# Mutating an antibody Fv against a molybdopterin synthase subunit

The target is the molybdopterin synthase sulfur carrier subunit from Roseovarius.

Target sequence: MVQVRIWGSLASATDDQTEVEIEAGTLRELLDGLAEKYPGLKPQLDRGVSVAIDGKVYNDSWFTPIQPDSEVVLLARLRGG

Starting Fv, numbered sequentially along each chain: VH: DVQLQESGPGLVKPSQSLSLTCSVTGYSIARGHSWNWIRQFPGNKLEWMGYINAKGGTYYNPSLKNRVSITRDTSKNQFFLKLNSVTAEDTARYYCTRFRLGFDYWGQGTLVTVSA VL: DIVMTQSQKFMSTSVGDRVSITCKASQNVLDLFAWYQQKPGQSPKLLIYSADTRYTGVPDRFTGSGSGTDFTLTINNMKSEDLADYFCQQGLRRYPTFGAGTKLELK

The two are predicted to dock like this:
Amino acid sequence: MVQVRIWGSLASATDDQTEVEIEAGTLRELLDGLAEKYPGLKPQLDRGVSVAIDGKVYNDSWFTPIQPDSEVVLLARLRGG
Amino acid sequence: DVQLQESGPGLVKPSQSLSLTCSVTGYSIARGHSWNWIRQFPGNKLEWMGYINAKGGTYYNPSLKNRVSITRDTSKNQFFLKLNSVTAEDTARYYCTRFRLGFDYWGQGTLVTVSA
Amino acid sequence: DIVMTQSQKFMSTSVGDRVSITCKASQNVLDLFAWYQQKPGQSPKLLIYSADTRYTGVPDRFTGSGSGTDFTLTINNMKSEDLADYFCQQGLRRYPTFGAGTKLELK
């Protein structure tokens, strides 16, 4: 199980839970698991998100491995500026 | 309207344990977010101590994890700090606070003095 | 550990001035960054979150800017009630860290 911090307004789609647990070993599995467990996230996931894994940002590197003790943050796509 | 209030003894002897309570109104600690303890030393330095999340998971500052524990009672909407084996260096103002987008609600803080 | 550095410990200012307080992070923290105000005898108050977004009730004379490693809090038209300590904070990691603070003082 990977713990995911849900940043900002995204938490409204996870029933105001700013930390959730998902069974995943890769970024793809994480995003798929989030969409399955929290269907309200799916529109934002489809529009695009950024994922910080242990402080490093990934936008579309779906096969990136995730360790069970990794610090993971889900963000809406980062703002320009 | 969310409010947090710290309570507990203001004086603790060295080698004993410091125990504090945070009472929360206006939001269930089991519903969302993280519920944190932060202390402020003389000289204003802020140090995050740890949190308990809405599902009861705990995370601690690595420099304190052998001494700190955070627990809760969801029926009373309270969470607790215990800090073991205190020394004079643990003298600080202790705050409970909620993290959502930042630390958005703070208690007024309680001064704890560690003195023989 | 992500070190948050506020290079100016004290800043002298006057009512009506434009004041800028800076904070540097030791690594990229994206926009997961906040500013806090603390007046004597009070708890810290959240001013700015996500680097540039004012918290509810914060006057528009307070603006946050920056991303990544370099962040600035600007107070336009400084008022006497703005005399306080200001702290920066990163929220990228689960283990948040704070700057040492900048105290605004009257000239």
């Amino acid at each position: 199980m990977v713990q995911v911090r849900i940043w900002g307004s995204l938490a409204s789609a996870t029933d105001d839970q700013t930390e959730v647990e998902i069974e995943a070993g890769t970024l793809r599995e994480l995003l798929d698991g989030l969409a399955e467990k929290y269907p309200g996230l799916k529109p934002q996931l489809d529009r695009g998100v950024s994922v910080a894994i242990d402080g490093k940002v990934y936008n579309d590197s779906w096969f990136t491995p995730i360790q069970p003790d990794s610090e993971v943050v889900l963000l809406a796509r980062l703002r320009g500026g | 309207d969310v409010q947090l209030q710290e309570s507990g003894p203001g004086l603790v002897k060295p080698s004993q344990s410091l125990s504090l309570t945070c009472s929360v109104t206006g939001y269930s600690i089991a519903r969302g977010h993280s519920w944190n303890w932060i202390r402020q030393f003389p000289g204003n330095k802020l140090e995050w101590m740890g949190y308990i999340n809405a599902k009861g998971g705990t995370y601690y500052n690595p420099s304190l994890k052998n001494r700190v524990s955070i627990t809760r009672d969801t029926s009373k909407n309270q969470f607790f700090l215990k800090l073991n084996s205190v020394t004079a260096e643990d003298t600080a103002r202790y705050y409970c606070t909620r993290f959502r987008l930042g630390f958005d609600y703070w208690g007024q803080g309680t001064l704890v003095t560690v003195s023989a | 550990d992500i070190v948050m550095t506020q290079s100016q410990k004290f800043m002298s200012t006057s009512v009506g001035d434009r004041v800028s307080i800076t904070c540097k992070a030791s690594q990229n923290v994206l926009d997961l960054f906040a500013w806090y105000q603390q007046k004597p005898g009070q708890s810290p108050k959240l001013l700015i979150y996500s680097a540039d977004t004012r918290y509810t009730g914060v006057p528009d004379r307070f603006t946050g800017s920056g991303s990544g490693t370099d962040f600035t809090l600007t107070i336009n038209n400084m008022k006497s009630e703005d005399l306080a300590d200001y702290f920066c904070q990163q929220g990228l990691r689960r283990y948040p860290t704070f700057g040492a603070g900048t105290k605004l003082e009257l000239k």

Every structure and binding effect described here is computed rather than measured.

## Heavy-chain R31S + light-chain L92P

These positions lie in CDR-H1 and CDR-L3. The starting design, our first incumbent, has no reliable placement on the target, so neither has known contacts.

Q: Does this pair leave predicted binding unchanged?

A: No, it goes down. The variant also lacks a reliable placement, so contacts cannot explain the drop. The starting design stays.

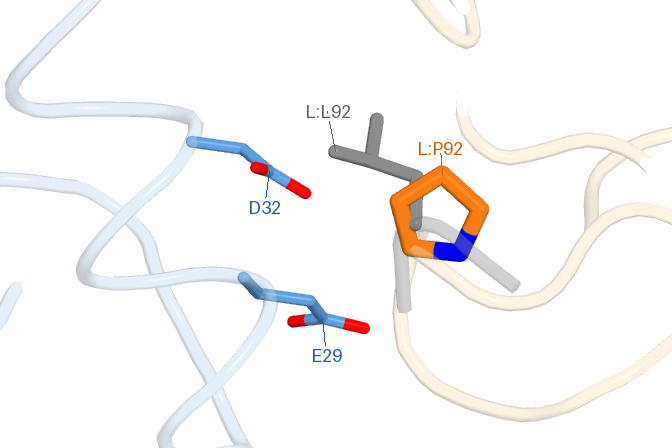
Light-chain L92P near target E29 and D32, with the old binder laid onto the new pose (old side chain gray, new orange, target residues blue). The close-ups each come from a single predicted structure, whose polar contacts are dashed; the text counts only contacts that most of the models share.

## Heavy-chain H33Y + light-chain G91A

These mutations enlarge residues in CDR-H1 and CDR-L3, again with no dependable contacts beforehand.

Q: I need a binder at least as good as the incumbent. Does this variant clear that bar?

A: Yes, it is predicted to surpass it, and both mutations carry forward. A defined interface appears: heavy-chain Y33 rests against target T18, while light-chain A91 touches target W7 and hydrogen-bonds through its backbone to target R5. The larger ring and the added methyl may both help seat the loops.

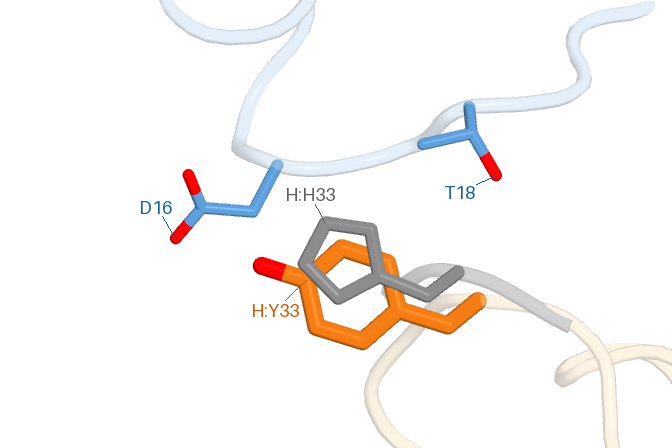
Heavy-chain H33Y with target D16 and T18.

## Heavy-chain L101T + light-chain L92I

Heavy-chain L101, in CDR-H3, contacts target W7 and G8. Light-chain L92 touches target G55 and makes a backbone hydrogen bond to target R5.

Q: Does this pair leave affinity intact?

A: Yes, predicted affinity is about the same, and the incumbent stays. Heavy-chain T101 keeps only target G8, while light-chain I92 keeps both interactions, as suits a similar side chain on the same backbone. The lost tryptophan contact appears tolerable in this pairing.

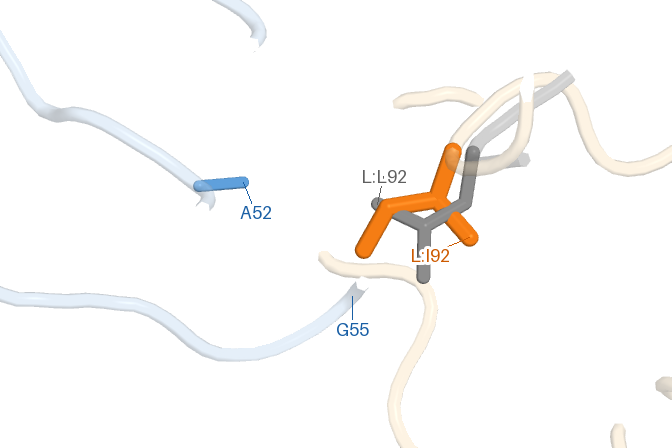
Light-chain L92I with target A52 and G55.

## Heavy-chain Y59I

In CDR-H2, Y59 lies against target Q3 and hydrogen-bonds to it.

Q: What is the predicted consequence for binding?

A: Decline. The variant has no dependable pose and is set aside. Isoleucine is shorter and has no hydroxyl, so it probably cannot replace tyrosine's polar contact with the target strand.

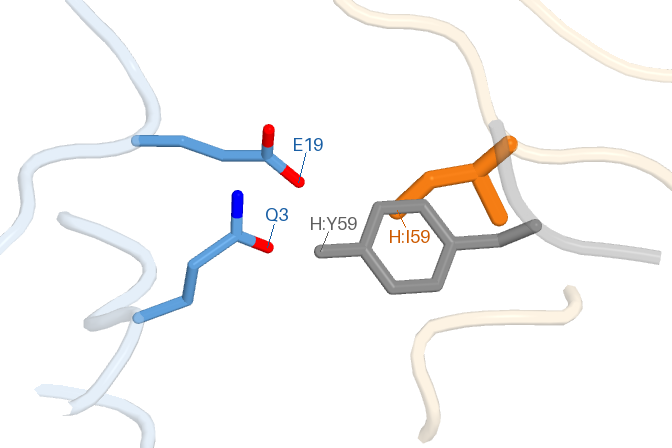
Heavy-chain Y59I with target Q3 and E19.

## Light-chain A91Q

A91 sits against target W7, with its backbone bonded to target R5.

Q: I'm thinking about glutamine here. Is it worth it?

A: Probably not; binding is predicted to fall, and alanine stays. The pose becomes uncertain. With the backbone so close to the target, there may be little room for a longer, polar side chain.

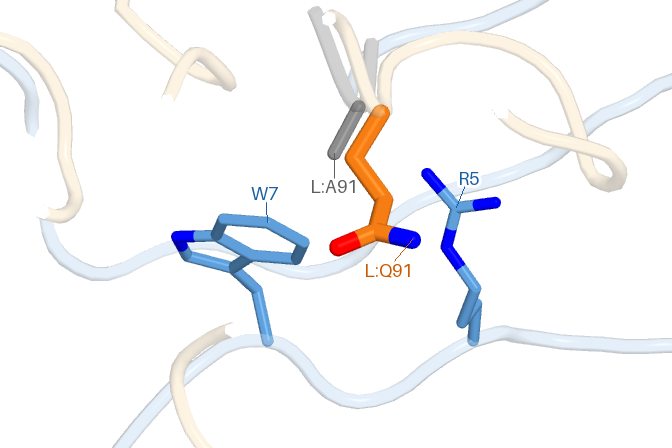
Light-chain A91Q with target R5 and W7.

## Heavy-chain S34N + L101F

S34, in CDR-H1, only grazes target E19. L101 contacts target W7 and G8.

Q: True or false: this pair would cost some binding.

A: False; it gains predicted binding and becomes the incumbent. Heavy-chain N34 remains marginal, while F101 keeps both contacts and adds target T18. A broad ring covering more surface is a plausible cause, though the two mutations are not tested apart.

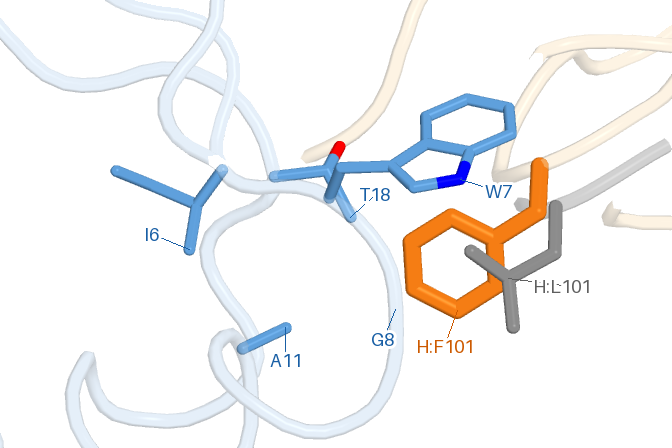
Heavy-chain L101F with target I6, W7, G8, A11 and T18.

## Heavy-chain K55N + light-chain A91Y

Heavy-chain K55, in CDR-H2, brushes target E21. Light-chain A91 engages target R5 and W7.

Q: Is binding expected to stay unchanged?

A: No, it goes down sharply, and the incumbent stands. No clear pose emerges. Tyrosine may crowd the spot where glutamine also fares poorly, and removing a positive charge near a target glutamate could add to the loss.

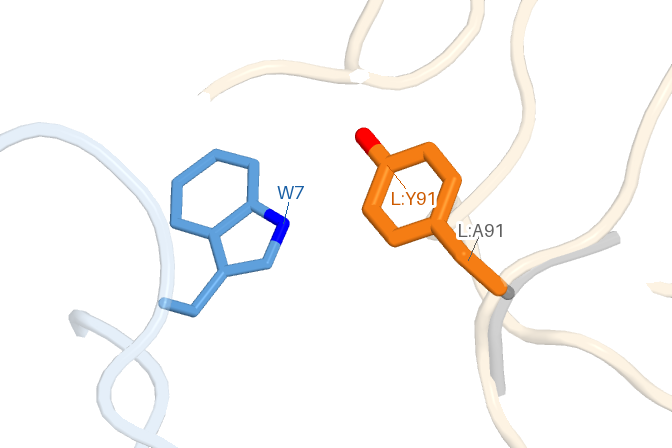
Light-chain A91Y with target W7.

## Heavy-chain N34D + F99I

N34 has only a faint contact with target E19. F99, in CDR-H3, leans on target W7.

Q: Does this variant at least match the incumbent?

A: No, it is predicted to fall far short and is dropped. Its placement is unreliable. Aspartate could repel target E19, and isoleucine gives up a ring-to-ring contact with target W7. Either might be responsible.

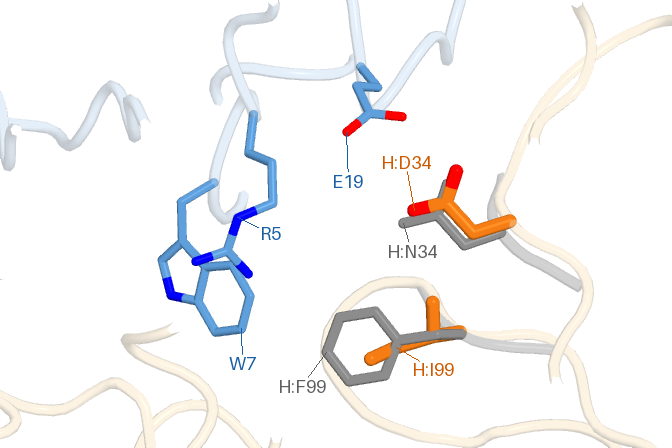
Heavy-chain N34D + F99I laid onto the earlier design's pose, with target R5, W7 and E19.

## Heavy-chain Y33S + light-chain R93E

Heavy-chain Y33 contacts target T18. Light-chain R93, in CDR-L3, touches target D54 and forms a salt bridge with target E71.

Q: Does affinity survive these mutations intact?

A: No, predicted affinity drops steeply, so neither is kept. The model finds no convincing pose. Reversing the charge beside two acidic target residues probably turns attraction into repulsion, while serine removes the tyrosine's contact surface.

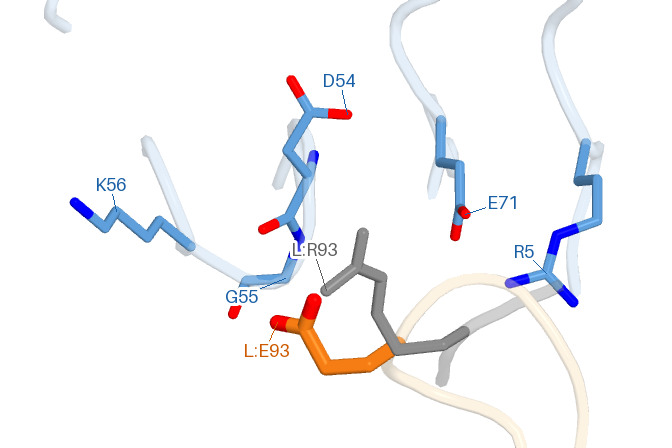
Light-chain R93E laid onto the earlier design's pose, with target R5, D54, G55, K56 and E71.

## Light-chain L32M

L32, in CDR-L1, meets a hydrophobic patch formed by target W7, V73 and L75.

Q: What verdict describes the predicted effect on binding?

A: Improvement, and this variant becomes the incumbent. Light-chain M32 keeps target W7 and V73, while light-chain L30 takes up the contact with target L75. Light-chain S50 loses a hydrogen bond to target W7. Flexible, unbranched methionine may let the loop settle better on the patch, though the contacts alone show no obvious net gain.

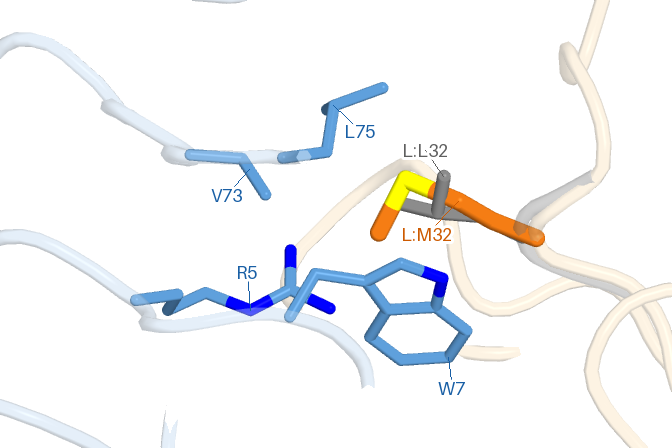
Light-chain L32M with target R5, W7, V73 and L75.

## Light-chain S50R + R94L

S50, in CDR-L2, now just skims target W7. R94, in CDR-L3, lies along target E71 and hydrogen-bonds to it through the backbone.

Q: Is this pair worth making?

A: Probably not; a large fall in binding is predicted, and the incumbent stays. The pose is no longer trustworthy. A bulky arginine may not fit beside target W7, and leucine removes a positive charge from an acidic neighborhood.

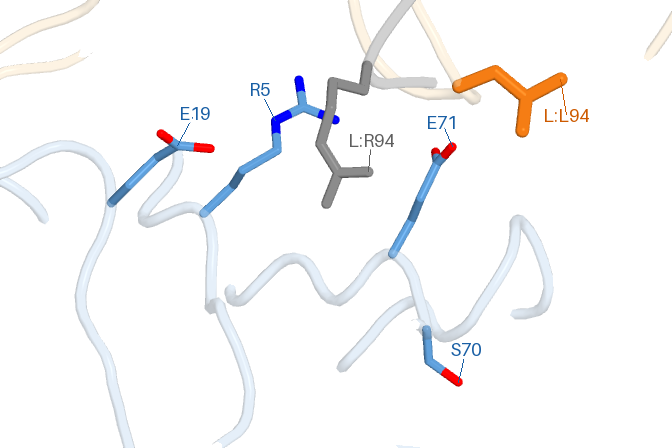
Light-chain R94L laid onto the earlier design's pose, with target R5, E19, S70 and E71.

## Light-chain A91F + R94P

Both CDR-L3 residues make backbone hydrogen bonds, A91 to target R5 and R94 to target E71. A91 also touches target W7.

Q: True or false: these mutations would cost binding.

A: True, the predicted loss is large, and both are discarded. The variant has no settled placement. Phenylalanine may overfill the alanine's space, while proline removes both a charge and the backbone NH, and restricts the loop's shape.

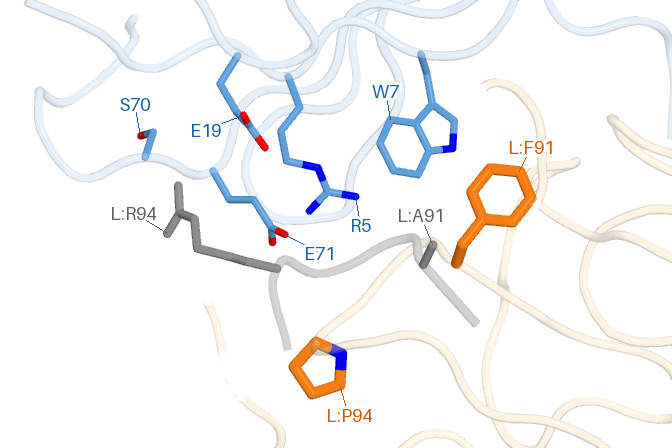
Light-chain A91F + R94P with target R5, W7, E19, S70 and E71.

## Heavy-chain Y59S + F101Y

In the current incumbent, Y59 only brushes target Q3 and E19, and F101 contacts target W7 and G8.

Q: Does this pair leave predicted binding where it is?

A: No, it goes down, and the incumbent remains. Heavy-chain S59 makes no consistent contact, and Y101 touches target G8 and S9 but loses W7. Serine may be too short, or the added hydroxyl may shift the ring. Since threonine at 101 also loses target W7 without an overall penalty, that loss is a doubtful explanation by itself.

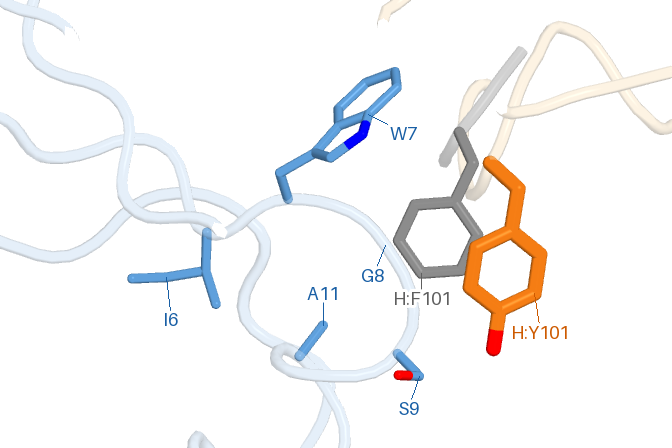
Heavy-chain F101Y with target I6, W7, G8, S9 and A11.

## Heavy-chain N34S + Y59F

N34 lightly touches target T18 and E19, and Y59 does the same with target Q3 and E19.

Q: Is this variant at least as good as the incumbent?

A: No, it is predicted to fall short and is not kept. Heavy-chain S34 grazes only target T18, and F59 retains both faint contacts. Such small shifts explain little, although every variant that replaces this tyrosine fares worse, hinting that ring and hydroxyl matter together.

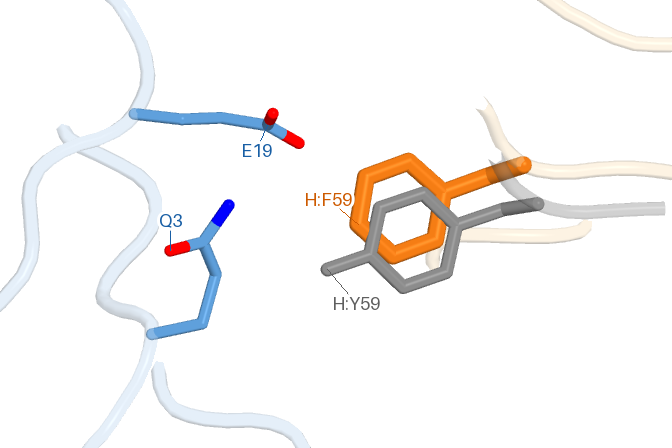
Heavy-chain Y59F with target Q3 and E19.

## Heavy-chain A54P

A54, in CDR-H2, has no lasting contact with the target.

Q: Does proline leave affinity intact?

A: Yes, predicted affinity is essentially intact, and the incumbent stays. Heavy-chain P54 just reaches target Q17. This position is probably too peripheral for the swap to matter.

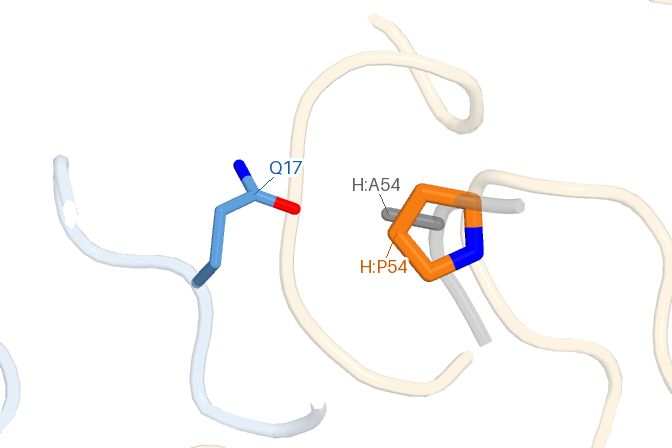
Heavy-chain A54P with target Q17.

## Heavy-chain G32S + light-chain L92F

Heavy-chain G32, in CDR-H1, skims target D16 and Q17. Light-chain L92 contacts target G55, with its backbone bonded to target R5.

Q: What do the predictions say about binding?

A: Improvement, and a large one, so both mutations carry forward. Heavy-chain S32 hydrogen-bonds to the backbone of target D16 and T18 and rests against Q17. Light-chain F92 keeps the earlier interactions and adds target A52. Elsewhere, heavy-chain R100 gains a salt bridge with target D16, and light-chain R93 reaches target G55.

Serine's hydroxyl plausibly fastens the target loop, while the flat ring covers a surface left open by small target residues. The credit cannot be divided between them.

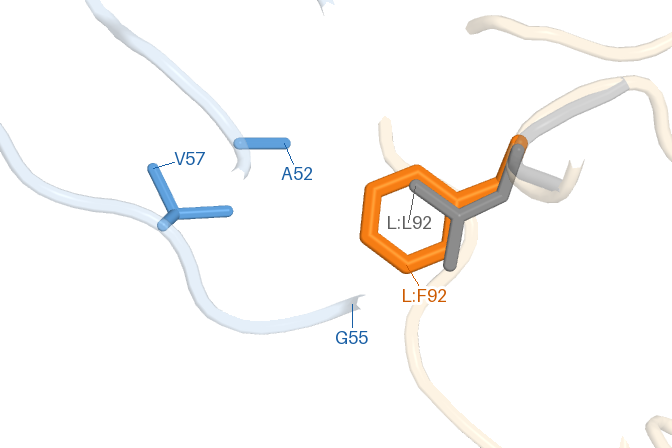
Light-chain L92F with target A52, G55 and V57.

## Heavy-chain S32D + G57N

S32 bonds to the backbone of target D16 and T18 and touches Q17. G57, in CDR-H2, makes no regular contact.

Q: Would these two mutations be worthwhile?

A: Probably not; binding is predicted to fall, so the incumbent holds. Heavy-chain D32 still engages target Q17 and T18 but loses the bond to D16, and heavy-chain N57 brushes target Q3 and E21. Heavy-chain R31 loses its salt bridge with target D15, and heavy-chain Y33 loses its hydrogen bond and packing with target D16. Adding negative charge beside two target aspartates may unsettle the whole loop.

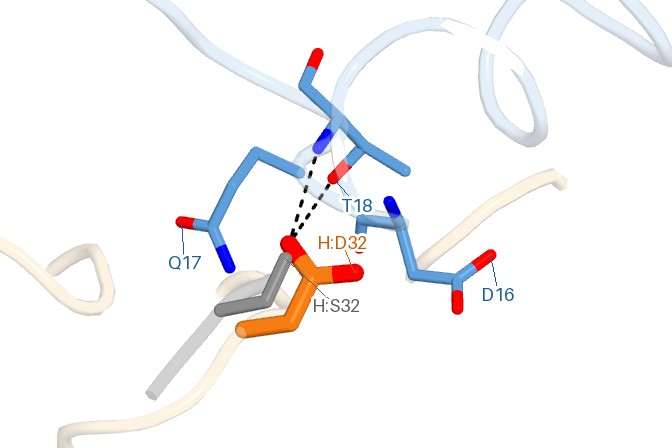
Heavy-chain S32D with target D16, Q17 and T18.

## Heavy-chain R100S

R100, in CDR-H3, forms a salt bridge with target D16.

Q: True or false: serine here would cost binding.

A: False; predicted binding is roughly retained, and the incumbent stays. Heavy-chain S100 only grazes target W7, and both the salt bridge and heavy-chain Y33's contacts with target D16 disappear. The contacts do not explain this tolerance, though a salt bridge can add little when water competes for both charges.

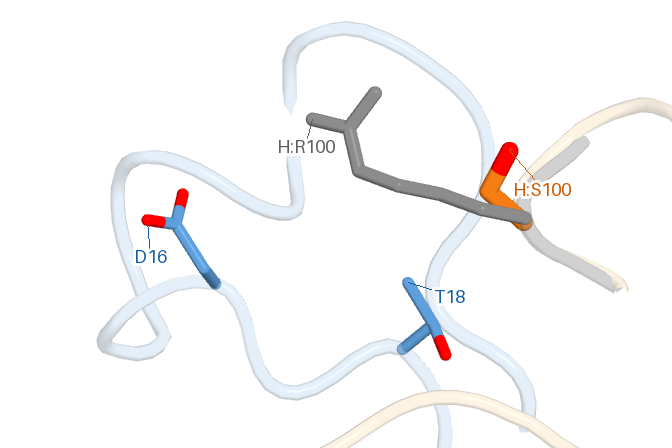
Heavy-chain R100S with target D16 and T18.

## The final design and what this target wants

The best design carries heavy-chain G32S + H33Y + S34N + L101F and light-chain L32M + G91A + L92F. It is predicted to bind far better than the start, with a confidently modelled interface.

Final sequence: VH: DVQLQESGPGLVKPSQSLSLTCSVTGYSIARSYNWNWIRQFPGNKLEWMGYINAKGGTYYNPSLKNRVSITRDTSKNQFFLKLNSVTAEDTARYYCTRFRFGFDYWGQGTLVTVSA VL: DIVMTQSQKFMSTSVGDRVSITCKASQNVLDMFAWYQQKPGQSPKLLIYSADTRYTGVPDRFTGSGSGTDFTLTINNMKSEDLADYFCQQAFRRYPTFGAGTKLELK

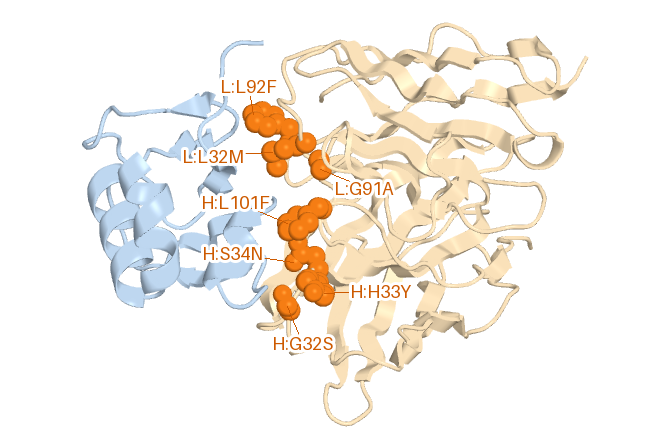
The final complex, with the target pale blue, the binder pale orange and side chains that differ from the start as orange spheres.

The predictions favor nonpolar cover around target W7, supplied by aromatic heavy-chain F99 and F101, flexible light-chain M32 and small light-chain A91. Light-chain L30 extends that cover over target V57, L75 and L78, and light-chain F92 lies over target A52 and G55. The backbones of light-chain 91 and 92 hold target R5.

Along the target loop from D15 to T18, they favor a small hydrogen-bond donor at heavy-chain 32 and tyrosine at 33, with heavy-chain R31 pairing with target D15. Positive side chains also suit light-chain 93 and 94, which form salt bridges with target E71 and E19 respectively. Heavy-chain Y51 adds a hydrogen bond to target E19, and heavy-chain Y59 seems worth keeping despite its light contact. Heavy-chain 54 and 100 tolerate the substitutions tried.

The predictions disfavor anything larger than alanine at light-chain 91, proline in the contacting part of CDR-L3, and negative charge at heavy-chain 32 or 34 or light-chain 93, all near acidic target residues. Most of these preferences come from paired mutations, so they are less certain for any single position.